The target was bacteriohemerythrin from uncultured Anaeromusa sp.

Target sequence: MMKMAFMEWCDKYMLGLKEVDEQHEQLFDIVNQLHQAVVEGADQSVVGAILDDLIDYTVDHFATEERLFLAQEYPQYEEHKKEHDLLTQQALEIQEKFRAKEITVTFELLDFLSDWLKNHTTDSDLKYAQFSAISKS

Starting nanobody (VHH), numbered sequentially along the chain: QVQLQESGGGLVQAGGSLRLSCAASGSTFIILDEGWYRQAPGKLRELVAAISSRGRIYYADSVKGRFTISRDNAKNTVYLQMNSLKAEDTAVYYCNAFAEVNGERGLYWGQGTQVTVSS

Here is the predicted structure of the unmutated complex.
Amino acid sequence: MMKMAFMEWCDKYMLGLKEVDEQHEQLFDIVNQLHQAVVEGADQSVVGAILDDLIDYTVDHFATEERLFLAQEYPQYEEHKKEHDLLTQQALEIQEKFRAKEITVTFELLDFLSDWLKNHTTDSDLKYAQFSAISKS
Amino acid sequence: QVQLQESGGGLVQAGGSLRLSCAASGSTFIILDEGWYRQAPGKLRELVAAISSRGRIYYADSVKGRFTISRDNAKNTVYLQMNSLKAEDTAVYYCNAFAEVNGERGLYWGQGTQVTVSS
Repeated sequence: MMKMAFMEWCDKYMLGLKEVDEQHEQLFDIVNQLHQAVVEGADQSVVGAILDDLIDYTVDHFATEERLFLAQEYPQYEEHKKEHDLLTQQALEIQEKFRAKEITVTFELLDFLSDWLKNHTTDSDLKYAQFSAISKS
Repeated sequence: QVQLQESGGGLVQAGGSLRLSCAASGSTFIILDEGWYRQAPGKLRELVAAISSRGRIYYADSVKGRFTISRDNAKNTVYLQMNSLKAEDTAVYYCNAFAEVNGERGLYWGQGTQVTVSS
């Protein structure tokens, strides 16, 4: 039987911004790795390593977007950056609690991470993509 | 603040190579992302290549396979190796750093170096 990915990458997430699209697809992949590790009952050190990788990649990805925003003088930079900062804070709190063994990675947490990534991509990043397309034309 | 110094530009024949360097200096900064942009006369500045502090690399389609970005962390220097140069690569090339200084993120630019590719 073919396995169905927890997060299916598809054309609706494509923004037309090659660097950003590549990073979003990678973020989907890391979330899928985390989901698979939980489903398979992997050791908590393995789950923790994937969670760390997800957070590291997310921080790096937000830096990429913010660089692009400033380079194009994106008018909603400050509003978008606040969204990045809030998501980063939430992710770091999850990481801290996981390392302190106060939480585990549950399916509810996986749903939060999935919804978080989908909503950010299809709302805030889409607004930037629309601005960027107009500025180039 | 962060100061960027480019070097390595010049005149080269089509098919030739150049290596650009960008040395970063200054007090107390954290580099998040570095890259090279270029601007030809009458055109918008465009991203050519970028490298994150974690080593993730991006290239514009127009330069893939011909240009290579790399970083020497010990020297705080980013390089752009440009091979198989074409007339279309003629531009002013700007080094750029996205950095955090005293908790604030900002863009820092070099003054630019001219690359001219003759046919």

All structures and changes in binding described here came from computation, not experiment.

The first design carried Y58F in the binder's CDR2 and was predicted to strengthen binding. The tyrosine had rested against target K18 and E19, and the phenylalanine kept those contacts while also reaching E22. The ring probably lay against the hydrocarbon portions of these charged side chains, a role that needs no hydroxyl. This design became the parent, the best so far and the basis for further replacements.

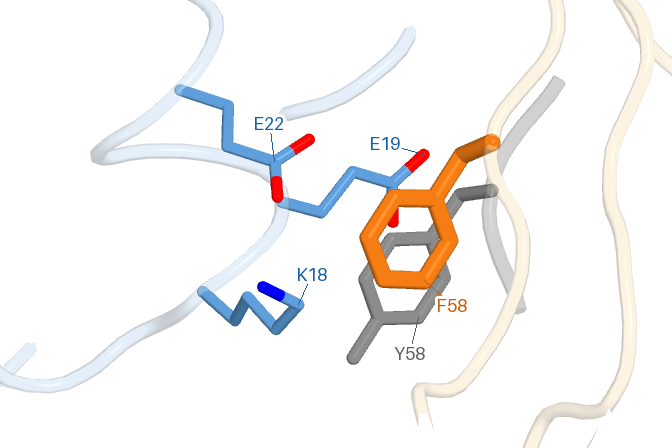
Y58F beside target K18, E19 and E22, with the old side chain in gray, the new one in orange and target residues in blue. Each close-up shows one of several predicted models, with close polar atoms joined by dashes; the discussion ignores those that don't recur across predictions.

F58D, at the same position, was predicted to weaken binding greatly. No reliable binding pose was found, so new contacts could not be assigned. Aspartate lacks the ring that covered target K18, E19 and E22, and its negative charge was probably unwelcome near the glutamates. F58 was retained.

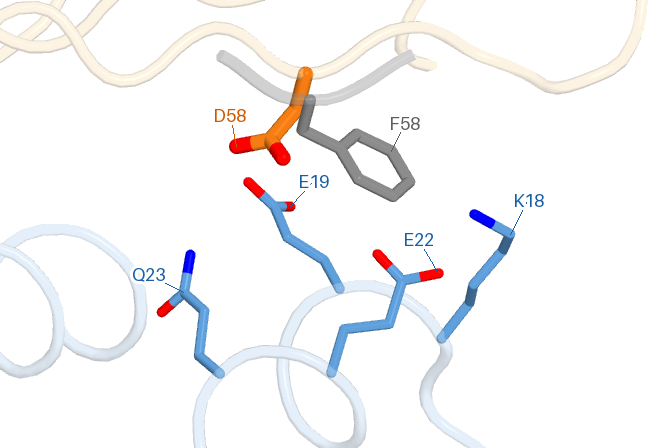
F58D with target K18, E19, E22 and Q23.

With F98L in CDR3, the nanobody was more likely to bind, by the model. The phenylalanine had touched target A63, E66, R67 and L70, whereas the leucine touched only A63. However, binder D33 in CDR1 gained contact with A63 and a hydrogen bond to T64, although it also came near the like-charged E19. The smaller side chain may have let D33 settle closer to the target helix. L98 was carried forward.

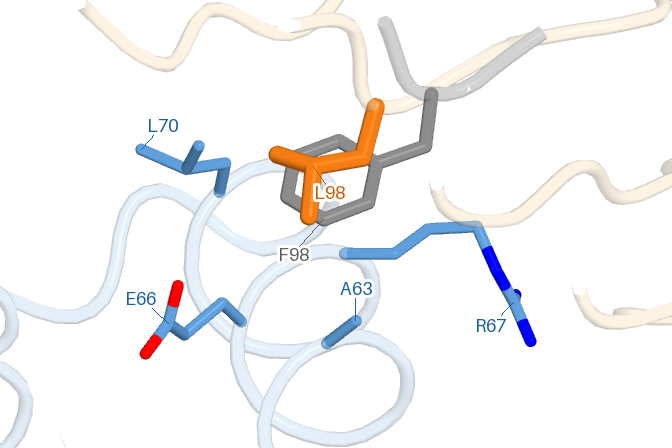
F98L with target A63, E66, R67 and L70.

The CDR2 pair R56P+F58S was predicted to destabilize the complex severely, and the model could not place the binder with confidence. In the parent, binder R56 formed salt bridges with target D53 and D60 and lay against target Y57, while F58 covered K18, E19 and E22. Proline removed the charge and restricted the backbone, and serine removed the ring. Their effects could not be separated, and neither was kept.

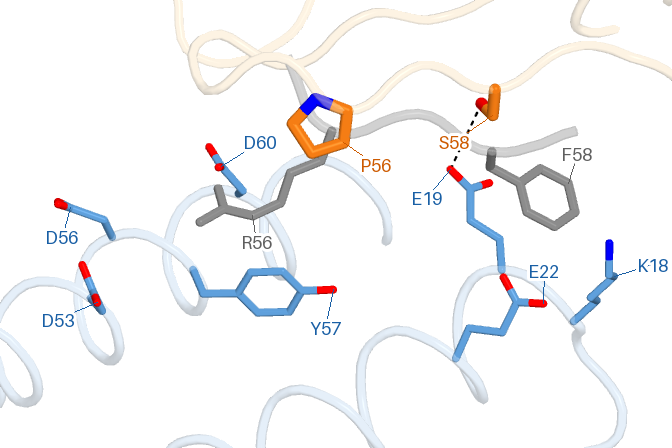
R56P+F58S with target K18, E19, E22, D53, D56, Y57 and D60.

E34G+L107Y made the nanobody far less likely to bind, by the model, and yielded no dependable pose. Binder E34 in CDR1 had only grazed target R67, whereas L107 in CDR3 had sat against R67, L70 and A71. Tyrosine may have been too large for that mostly nonpolar patch, or glycine may have loosened the end of CDR1. The parent was unchanged.

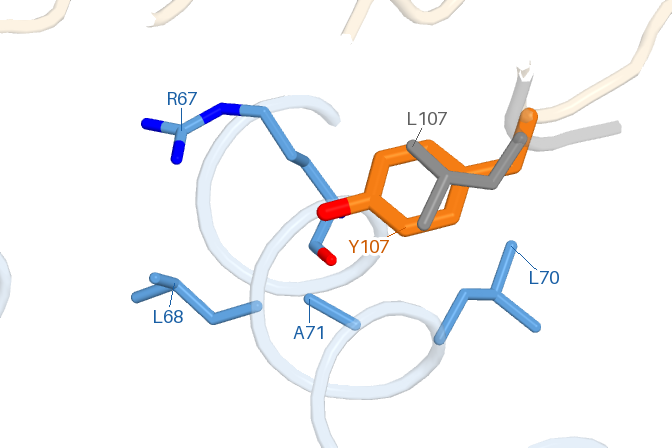
L107Y laid onto the parent's pose, with target R67, L68, L70 and A71.

S53A in CDR2 was predicted to stabilize the complex. The serine had formed a hydrogen bond with target D60, which the alanine only brushed, and binder R105 also lost its close packing against target E66. These contact changes did not explain the gain, though they showed that the hydroxyl was dispensable in the model. The design became the new parent.

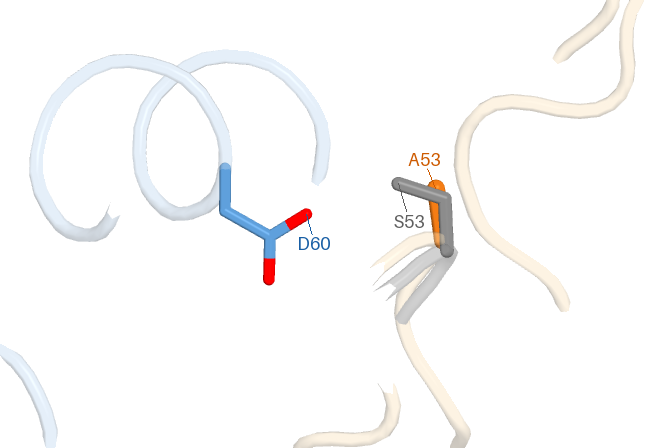
S53A with target D60.

The next design combined I57T in CDR2 with E100T in CDR3 and was predicted to strengthen binding. Neither binder position touched the target consistently, before or after. Elsewhere, binder S52 gained packing against target D60, and L98 extended its contact to E66. A small adjustment of the loops, or the removal of a negative charge from a binder facing an acidic surface, could have been responsible. Neither replacement could be credited alone, and both were kept.

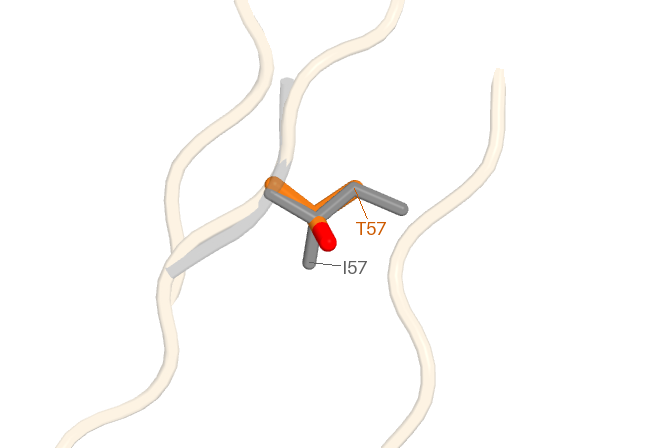
I57T, with no target residue close enough to be drawn.

L98P in CDR3 was predicted to weaken binding sharply. The leucine had lain against target A63 and E66, but the proline design had no credible pose. Proline has less reach, lacks a backbone amide hydrogen and constrains the chain, so it may have distorted the base of the loop. L98 stayed.

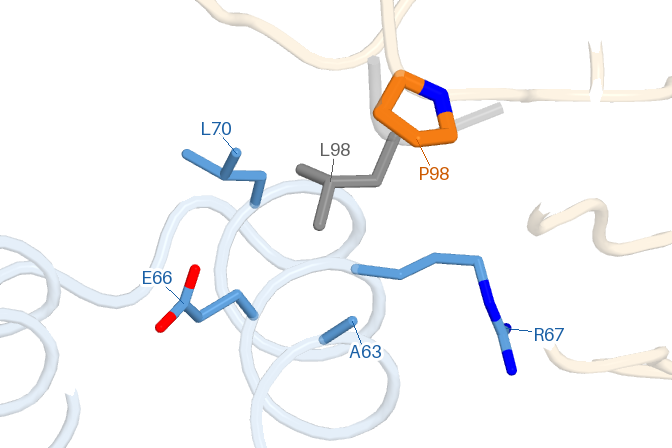
L98P laid onto the parent's pose, with target A63, E66, R67 and L70.

N102G, farther along CDR3, left predicted binding essentially unchanged. Neither asparagine nor glycine made lasting contact with the target, consistent with a part of the loop that lay outside the interface. The parent kept N102.

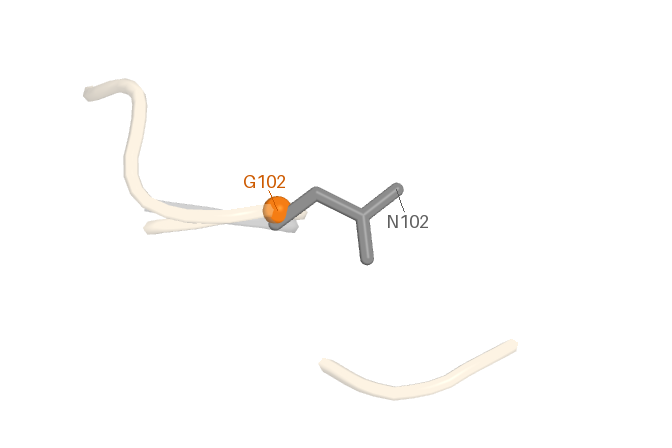
N102G, which has no target residue near enough to show.

Replacement R56T in CDR2 was predicted to stabilize the complex. The arginine's salt bridges with target D53 and D60 were lost, and the threonine made only glancing contact with target Q23, Y57 and D60. Its neighbors, however, engaged the same acidic residues. Binder R54 gained a salt bridge with target D53, and the backbones of binder A53 and R54 formed hydrogen bonds with D60, although binder S52 no longer packed against it. The shorter side chain may have allowed the loop to fit more closely around D60. The result also suggested that loss of the arginine alone did not explain the earlier outcome of R56P+F58S. T56 was carried forward.

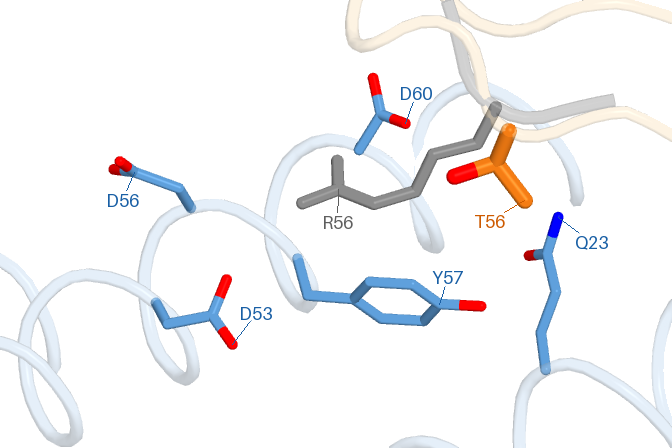
Binder replacement R56T with target Q23, D53, D56, Y57 and D60.

L98F restored the starting residue in CDR3, and by the model this design was much less likely to bind. The ring again reached target R67 and L70 in addition to A63 and E66. At the same time, binder D33 lost its packing against A63 and T64, and binder A53 lost its backbone hydrogen bond to D60. This mirrored F98L and supported the inference that a bulky residue here added local contact at the expense of the fit of the other loops. Leucine was retained.

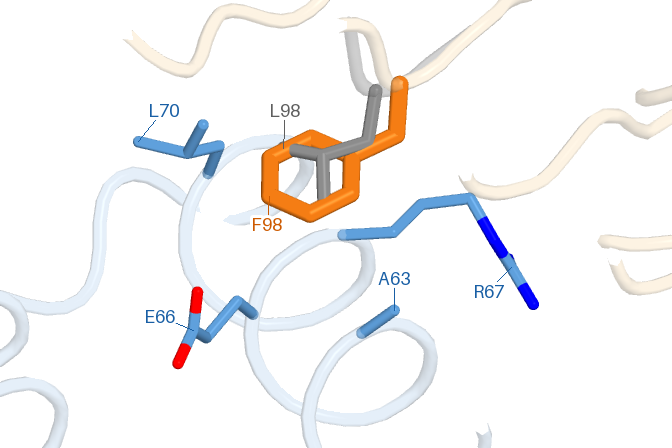
L98F with target A63, E66, R67 and L70.

L107Q in CDR3 was predicted to destabilize the complex markedly, leaving the binder's placement uncertain. Leucine had offered a compact hydrophobic surface to target L70, A71 and the side chain of R67. The polar amide of glutamine was probably a poor match for that patch. Unlike E34G+L107Y, this design isolated the importance of position 107, and the parent stood.

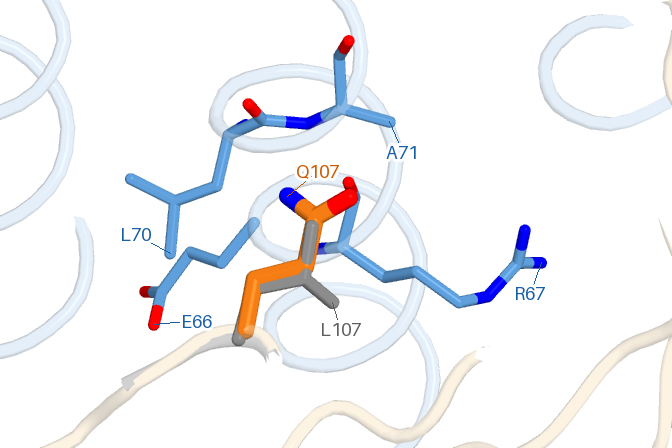
L107Q laid onto the parent's pose, with target E66, R67, L70 and A71.

At the adjacent CDR3 position, G106I was predicted to weaken binding substantially, and no trustworthy pose emerged. The glycine had only skimmed target L70. Although isoleucine could in principle pair well with a leucine, there may have been no room for it, or the loop may have needed glycine's backbone freedom. G106 was kept.

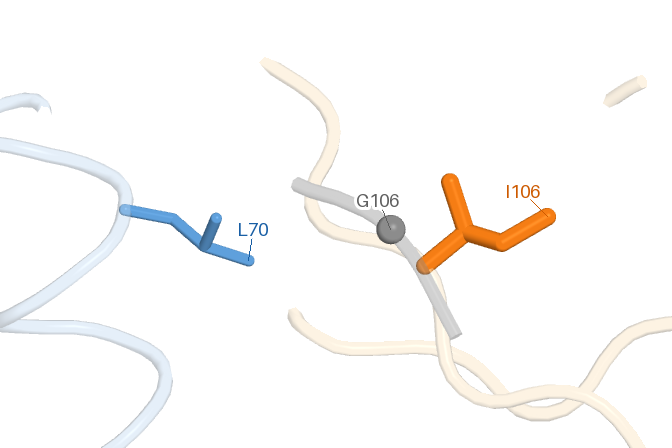
G106I laid onto the parent's pose, with target L70.

F58D was tested again, now in the current parent, and was predicted to destabilize the complex greatly. As before, the ring's contacts with target K18, E19 and E22 gave way to an uncertain pose. The gains made elsewhere evidently did not offset a short, acidic side chain at this CDR2 site, and F58 remained.

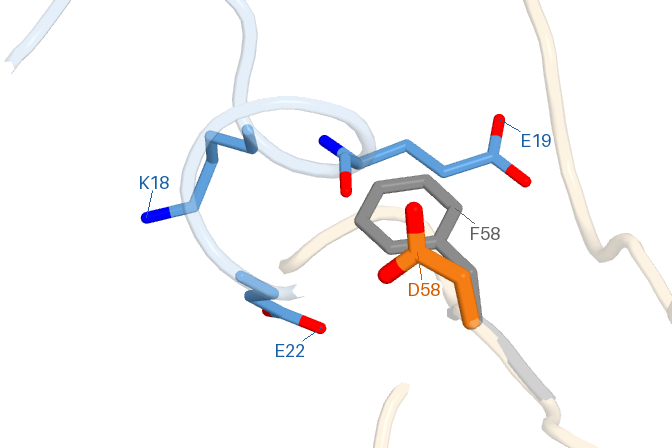
F58D laid onto the parent's pose, with target K18, E19 and E22.

With D33G in CDR1, the nanobody was far less likely to bind, by the model, which could not settle on a pose. The aspartate had formed a salt bridge with target R67 and a hydrogen bond with T64, and had fitted against both residues and A63. Glycine removed these side-chain interactions, which apparently outweighed any repulsion from nearby target E19. The replacement was not kept.

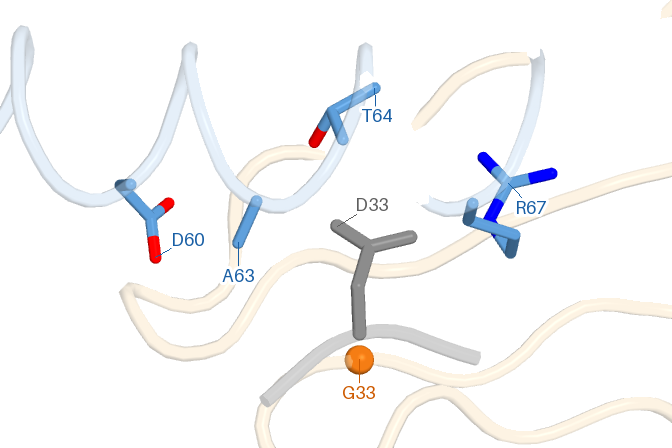
D33G laid onto the parent's pose, with target D60, A63, T64 and R67.

L98I in CDR3 was predicted to weaken binding severely and gave no convincing pose. Isoleucine matches leucine in size and is similarly hydrophobic, but it branches closer to the backbone. That shape may have disturbed the loop or prevented the fit against target A63 and E66. Together with the phenylalanine and proline results, this suggested that the position selected for shape as well as nonpolar character. The parent was retained.

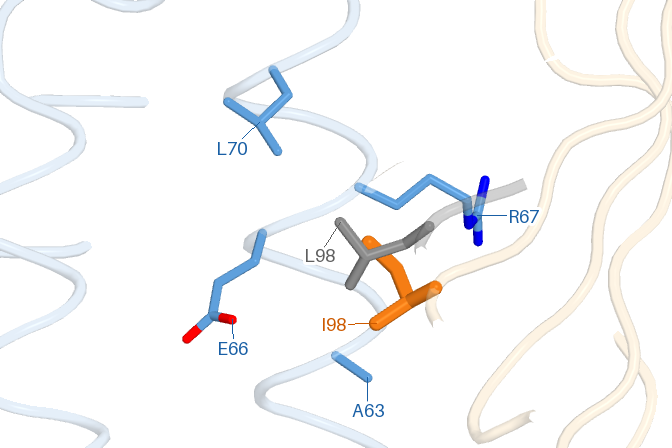
L98I with target A63, E66, R67 and L70.

The best design overall carried S53A+R56T+I57T+Y58F+F98L+E100T. It was predicted to bind far more strongly than the starting nanobody, and its interface was modelled with confidence.

Final sequence: QVQLQESGGGLVQAGGSLRLSCAASGSTFIILDEGWYRQAPGKLRELVAAISARGTTFYADSVKGRFTISRDNAKNTVYLQMNSLKAEDTAVYYCNALATVNGERGLYWGQGTQVTVSS

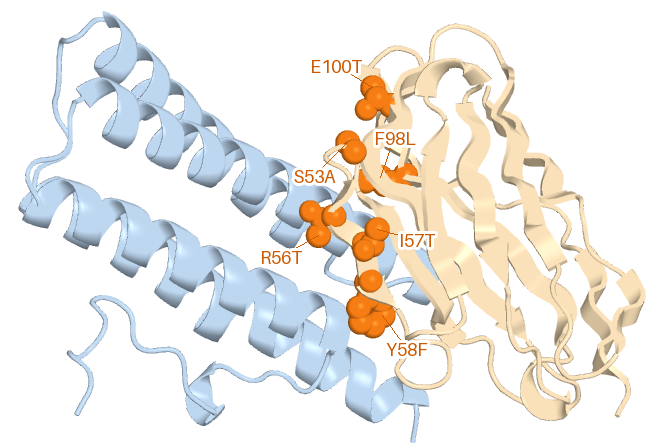
The whole final complex, with the target in pale blue, the binder in pale orange and side chains that differ from the start as orange spheres.

On this helical, largely acidic surface, the predictions favored a binder that combined matched charges with closely fitting nonpolar side chains. Target R67 was central, receiving a salt bridge from binder D33, a hydrogen bond from Y37 and packing from N96 and L107. Target D60 was held by hydrogen bonds from binder S52 and the backbones of A53 and R54, while the R54 side chain paired with target D53 and D56. Further salt bridges joined binder D61 to target K18, K64 to E22 and R105 to E66, and binder W109 rested against target A71. Several of these binder residues were never varied, so their value was inferred from contacts alone.

Among the binder positions tested, the predictions favored aspartate at 33, phenylalanine at 58 over target K18, E19 and E22, leucine at 98 against A63 and E66, and leucine at 107 against R67, L70 and A71. They also favored small residues near the target, namely alanine at 53, threonine at 56 and glycine at 106. They disfavored removing the side chain at 33, placing an acid at 58, using phenylalanine, isoleucine or proline at 98, adding bulk at 106 and putting a polar amide at 107. At positions 56 and 98, a side chain that made less contact itself was preferred, apparently because it let the rest of the binder fit the target better.